Researcher: The target is a putative bacterial pterin-4-alpha-carbinolamine dehydratase: MEKLNEAEVERELADTPGWERAGDSIVRTAKFKDFKEAMEFVNRVAGVAEEANHHPDITIQWNTVTLTQSTHVAGGLTEHDFRLARRLNAL

The starting design is a 68-residue minibinder: SPSSASNVNGKRRYRLVGERGIDVVTVIIEDDPKKHPGGLSPEEVERIAEENVERLKEIFGLVEVPDQ

In silico complex, binder last:
């Protein structure tokens, strides 16, 4: 698992709509009708992350869900972060 | 950046951590009704949070830690 350089990150971000770079991570924020819908989304995220054996940090604030992706063992962003992010966009 | 007093204290947090105490899931319960779109009662919010927190702990293998 190799950490991406800056040019590679830019290219991956261009293919990963809805996510923004934040230091060594990428972040997506999603808003839902209410807390129930936000929690249902988080459960779907958990299912995908479990299958991928790679998961975001998840924060749920009322109806707002924030997903933060990074590959800790690589010290930054990898292709796996962007592939998972694109799968999470499909939810 | 005004330091308004409109912020209501009383937020509660469920913190679910993995190995070495690193946060993986954070659920923030807002007690201010003005910040509750969708019309759920505080009791429903609590029930939903508790049920789903238990499920997330199982799915991710996480441990709940006290916030305060």
């Amino acid at each position: 698992m190799e950490k991406l350089n800056e040019a590679e990150v830019e290219r991956e971000l261009a293919d990963t709509p809805g996510w923004e770079r934040a230091g060594d991570s990428i972040v997506r924020t999603a808003k839902f009708k209410d807390f129930k819908e936000a929690m249902e989304f988080v459960n779907r995220v958990a299912g995908v992350a479990e299958e991928a054996n790679h998961h975001p940090d998840i924060t749920i604030q009322w109806n707002t869900v924030t997903l933060t992706q990074s590959t800790h063992v690589a010290g930054g962003l990898t292709e796996h972060d962007f592939r998972l992010a694109r799968r999470l966009n499909a939810l | 950046s005004p330091s308004s007093a409109s912020n209501v204290n009383g937020k509660r947090r469920y913190r679910l951590v993995g190995e070495r105490g690193i946060d993986v899931v954070t659920v923030i319960i807002e007690d201010d009704p003005k910040k509750h779109p969708g019309g759920l009662s505080p009791e429903e919010v609590e029930r939903i949070a508790e049920e789903n927190v238990e499920r997330l702990k199982e799915i991710f293998g996480l441990v709940e830690v006290p916030d305060q």

How does it sit?

Modeller: Its second strand pairs with the target's backbone at I58 and I60. Its helix lies across target F35, M39, N43 and A46, and a loop rests on target W62. These structures and all effects on binding are computed, with no experimental test behind them.

Researcher: Binder D31, in the second strand, has no steady target contact. Would D to V at position 31 make the complex more or less stable?

Modeller: Far more stable, as predicted, so this variant becomes the current lead. V31 meets target F35, probably suiting that ring better than a charge does. The pose also shifts, and binder R20 forms a salt bridge with target E50.

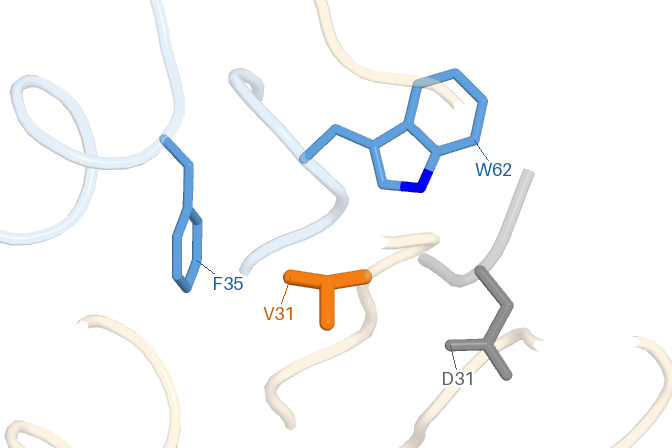
D to V at position 31 near target F35 and W62, with the old binder laid onto the new pose, the old side chain gray, the new orange and target residues blue. Here and below, any dashes link polar atoms that lie close in one sampled model; the text follows the consensus of the predictions, so the two can differ.

Researcher: Binder E30 makes backbone hydrogen bonds with target I60 and W62 and also bonds to Q61. Is E to S at position 30 better, worse or equivalent?

Modeller: A far worse predicted binder. S30 touches target Q61, but those hydrogen bonds disappear. Serine may be too short to secure this end of the strand.

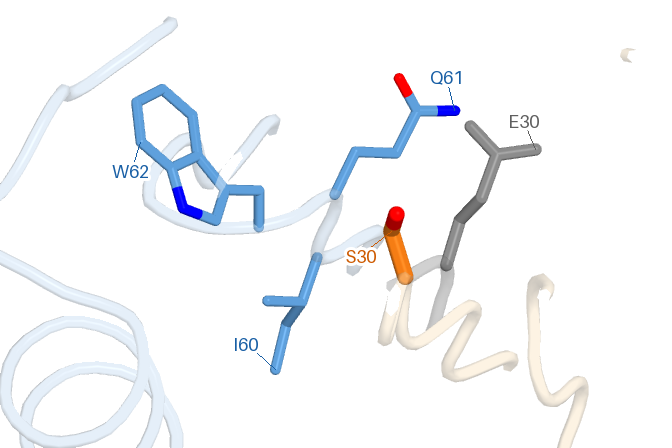
E to S at position 30, with target I60, Q61 and W62.

Researcher: Binder D23 hydrogen-bonds to target H54 and H55, while F60, in the binder's helix, touches target A46 and E50. What's the likely effect of D to L at position 23 with F to K at position 60?

Modeller: Likely a large loss in binding. No reliable pose emerges, so contacts cannot explain it, and either substitution could be responsible.

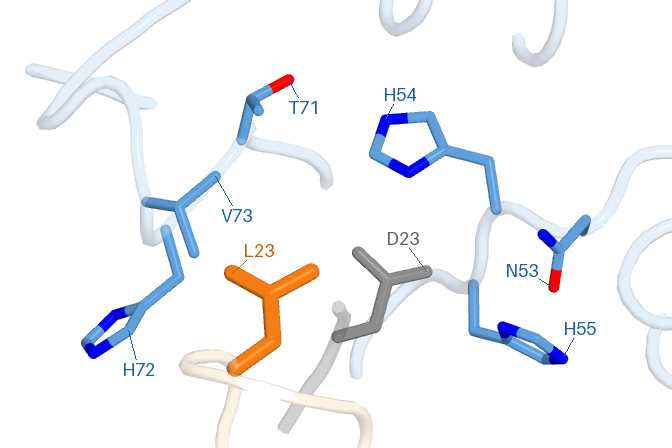
D to L at position 23, laid onto the earlier pose, near target H54, H55 and H72.

Researcher: Binder V27 touches target I58, and binder A49 touches target F35. Is V to W at position 27 with A to F at position 49 an improvement or a regression?

Modeller: A large predicted regression. W27 additionally reaches target V42 and A46, and F49 stays on F35, but binder I29 loses target M39. One or both rings may crowd the interface.

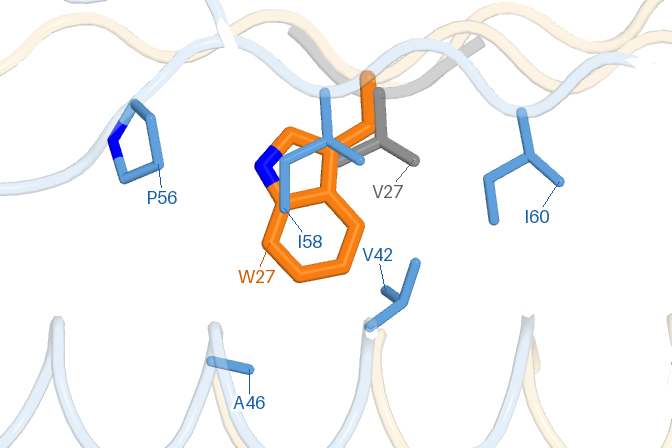
V to W at position 27, with target V42, A46 and I58.

Researcher: Back to binder E30, bonded to target I60, Q61 and W62. Does E to A at position 30 weaken binding?

Modeller: Yes, predicted binding is far weaker, with no dependable pose. As with serine, losing glutamate's polar reach may be the cause.

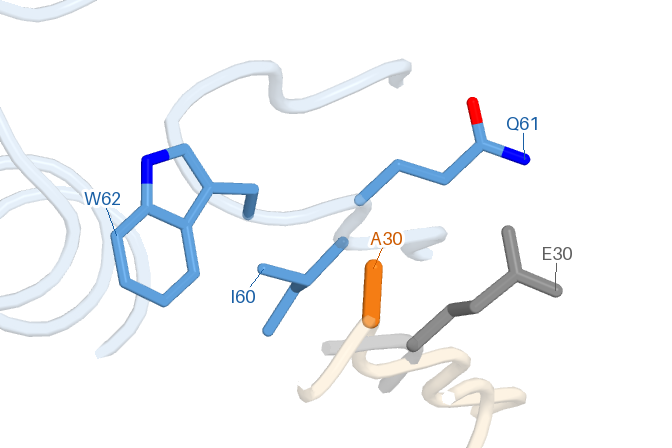
E to A at position 30, with target I60, Q61 and W62.

Researcher: K35, in the binder's loop, rests on target W62. How stable would the complex be with K to S at position 35?

Modeller: About equally stable in the model. S35 only grazes W62, suggesting that lysine's contact adds little.

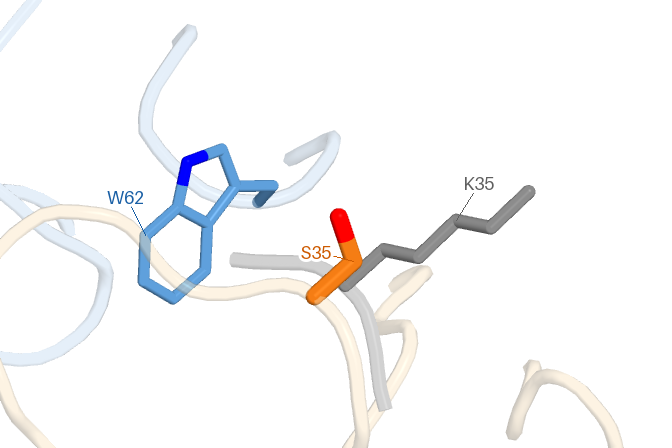
K to S at position 35, with target W62.

Researcher: Binder V25 touches target H55, and binder L40 touches target D34 and F35. Evaluate V to K at position 25 with L to Y at position 40.

Modeller: A much worse binder is predicted. K25 bonds to target E50 and H55, while binder R20 loses both, and Y40 moves to target W62. Lysine may merely displace arginine, though the tyrosine could also be at fault.

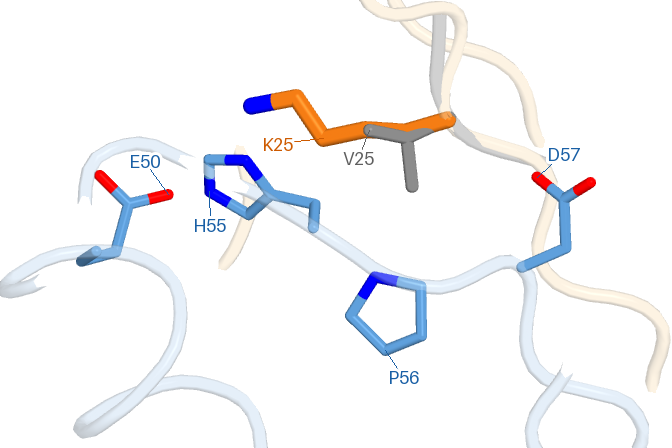
V to K at position 25, with target E50 and H55.

Researcher: Binder V27 sits against target I58. What should V to I at position 27 do?

Modeller: Likely no real change. I27 keeps that contact, so an extra methyl group seems tolerated. The current lead retains valine.

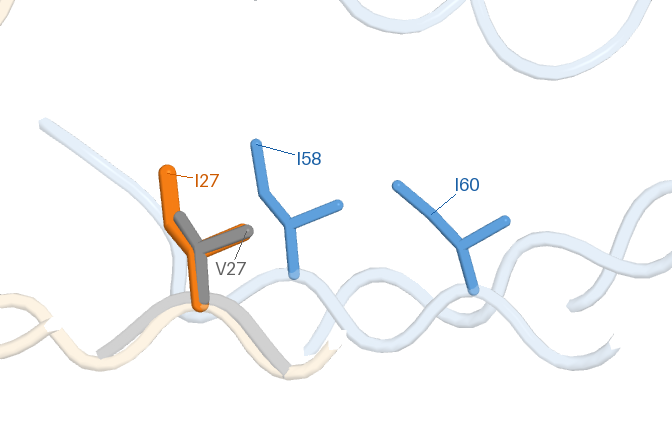
V to I at position 27, with target I58 and I60.

Researcher: In the binder's helix, I48 touches target F35, K36 and M39, and A49 touches that same F35. Does I to L at position 48 with A to L at position 49 improve on the current lead or regress?

Modeller: A predicted improvement, and both carry forward. L48 keeps target F35 and K36 but loses M39, while L49 touches F35. Binder H36 also gains target D34 and F35. Leucine may fill space that alanine left, but neither substitution can be credited alone.

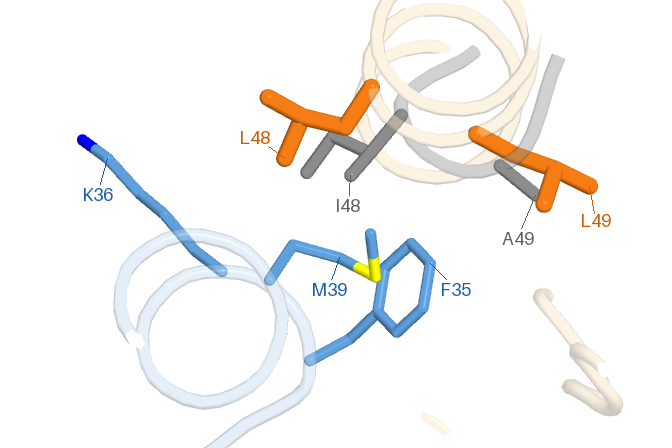
I to L at position 48 and A to L at position 49, with target F35, K36 and M39.

Researcher: Binder N52 touches target M39 and hydrogen-bonds to N43. Does N to S at position 52 make a weaker binder?

Modeller: Yes, weaker by prediction. S52 keeps target M39 but loses the bond to N43, probably because it cannot reach.

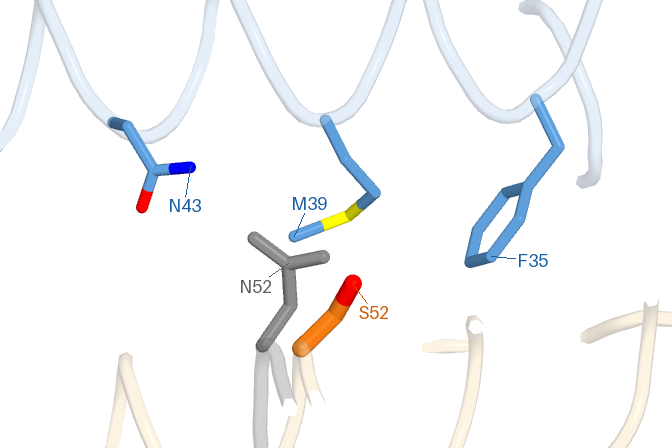
N to S at position 52, with target F35, M39 and N43.

Researcher: Binder L49 lies against target F35. Would L to F at position 49 raise or lower the complex's stability?

Modeller: The modelled complex is far less stable. F49 still touches target F35, but binder H36 loses target D34 and F35. The ring may be too bulky here, consistent with the earlier variant containing F49.

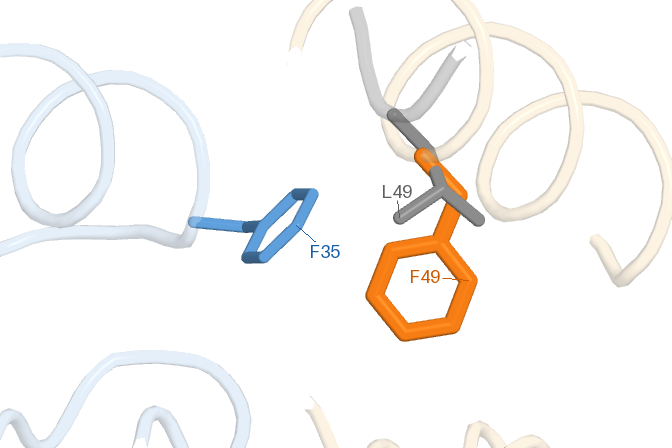
L to F at position 49, with target F35.

Researcher: In the binder's loops, S6 has no steady target contact, and H36 touches target D34, F35 and W62. How does S to E at position 6 with H to N at position 36 rate?

Modeller: Equivalent in predicted binding, and neither is kept. E6 finds no steady partner and N36 keeps only target W62. New hydrogen bonds from the binder's backbone at D32 and K35 to W62 may compensate.

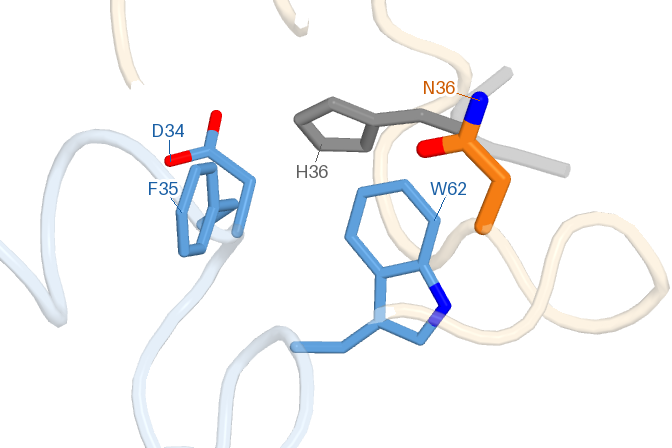
H to N at position 36, with target D34, F35 and W62.

Researcher: Binder I28 pairs with target I58 and I60 and touches T59, while binder I29 touches target F35 and I60. What's expected from I to L at both positions 28 and 29?

Modeller: Likely a large loss in binding. Both leucines keep those contacts, but binder V31 and H36 lose target F35. Isoleucine's branching near the backbone favors strands, which may matter at either position.

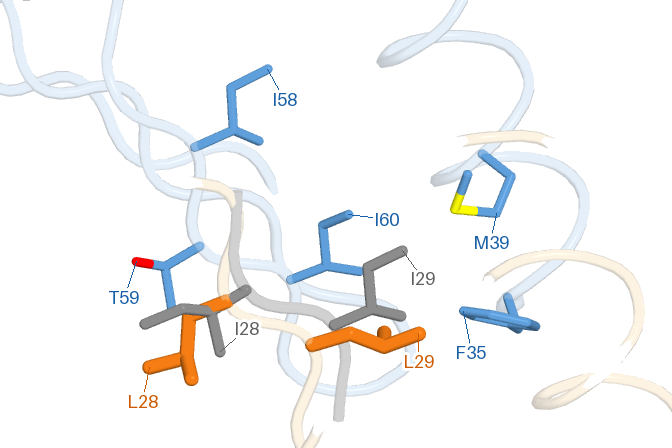
I to L at positions 28 and 29, with target F35, I58, T59 and I60.

Researcher: I59, in the binder's helix, touches target A46 and E50. Is I to L at position 59 a step forward or back?

Modeller: Neither; it is predicted to perform on par. L59 has the same partners, so either shape seems to fit, and isoleucine stays.

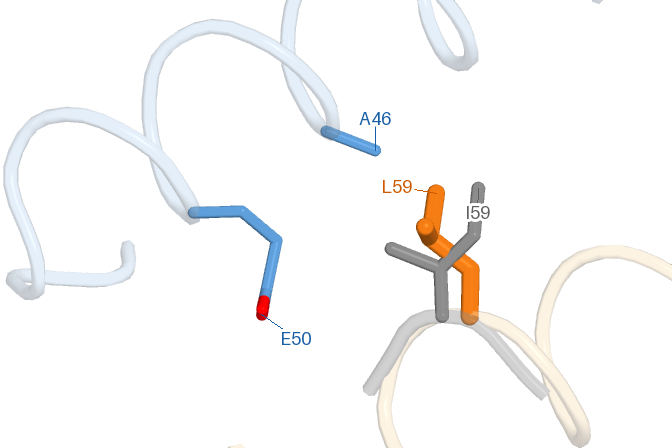
I to L at position 59, with target A46 and E50.

Researcher: Binder H36 touches target D34, F35 and W62. Does H to N at position 36 alone weaken binding?

Modeller: No, computed binding is about unchanged, and histidine stays. N36 again keeps only target W62, and the same backbone bonds appear. This suggests that the substitution at position 6 was neutral too.

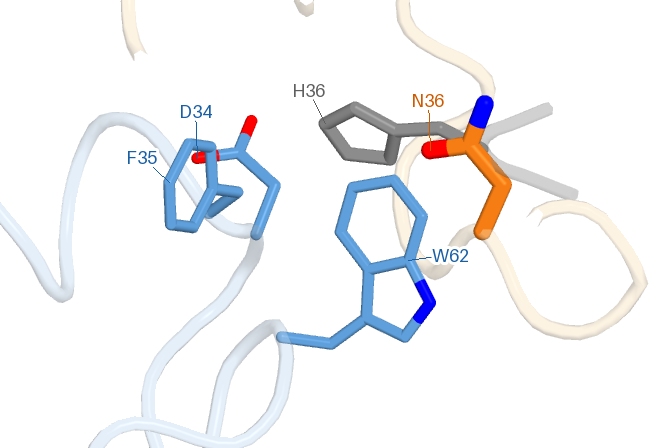
H to N at position 36 alone, with target D34, F35 and W62.

Researcher: Binder V25 touches target H55, and binder L48 touches target F35 and K36. Would V to I at position 25 with L to I at position 48 leave the complex more or less stable?

Modeller: More stable in the prediction, making this the current lead. I25 stays on target H55, I48 regains target M39, and binder V24 reaches target H72, although binder H36 loses target D34 and F35. Packing may be snugger, but the two contributions cannot be separated.

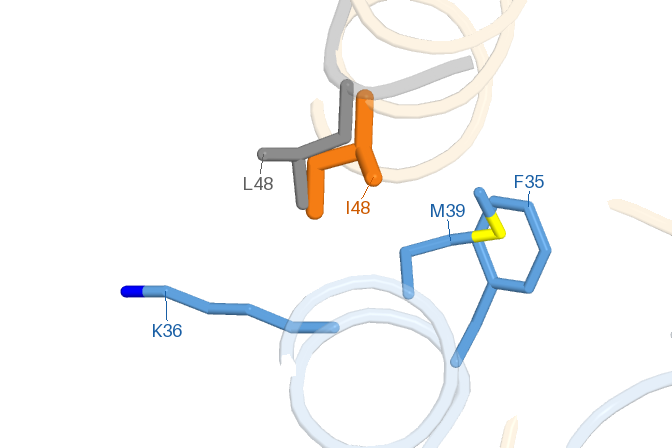
L to I at position 48, with target F35, K36 and M39.

Researcher: Binder K35 now has no steady contact, while binder F60 touches target A46, A49, E50 and H55. Evaluate K to R at position 35 with F to R at position 60.

Modeller: A far worse predicted binder. R35 just brushes target W62, and R60 retains only target A46. Losing the ring's broad packing is a plausible cause, though it is not isolated.

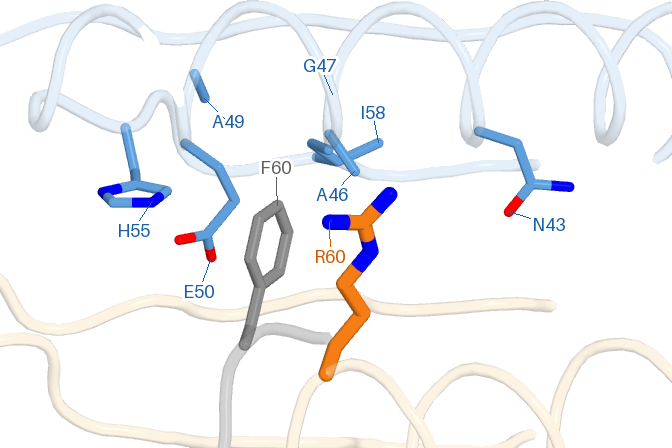
F to R at position 60, with target A46, A49, E50 and H55.

Researcher: Binder V24 touches target H72, and binder L49 touches target F35. What's the likely effect of V to P at position 24 with L to A at position 49?

Modeller: Likely a loss in binding. Both keep their partners, so the contacts don't explain it. Proline may strain the strand, or alanine may cover F35 less fully.

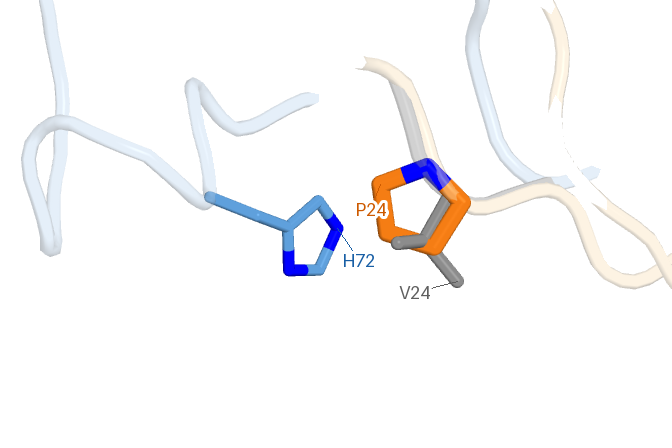
V to P at position 24, with target H72.

Researcher: Which design is best overall, and what does this target want?

Modeller: The best carries V to I at position 25, D to V at position 31 and A to L at position 49. Its interface is confidently modelled, and it is predicted to bind far better than the start: SPSSASNVNGKRRYRLVGERGIDVITVIIEVDPKKHPGGLSPEEVERILEENVERLKEIFGLVEVPDQ

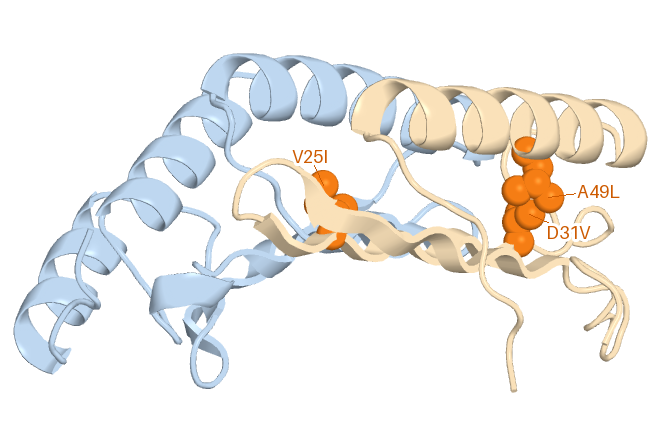
The final complex, with the target pale blue, the binder pale orange and side chains that differ from the start as orange spheres.

Modeller: The predictions favor a strand paired with target I58, I60 and W62, and aliphatic side chains around target F35. Valine at binder position 31 has the clearest support, with I29, I48 and L49 completing that cluster. They also favor polar side chains with enough reach: binder E30 for target Q61, and binder N52 for target N43.

Around target E50 and H55, the best design uses a positive R20, a hydrogen-bonding D23, a hydrophobic I25 and an aromatic F60, though no variant isolates any of these. Binder positions 27, 35, 36 and 59 tolerate the modest substitutions tried.

The predictions argue against shortening binder residues 30 or 52, or placing aspartate at 31 or phenylalanine at 49. Less certainly, because they come from paired substitutions, they disfavor positive charges at 25 or 60, tryptophan at 27, proline at 24 and leucines at 28 and 29.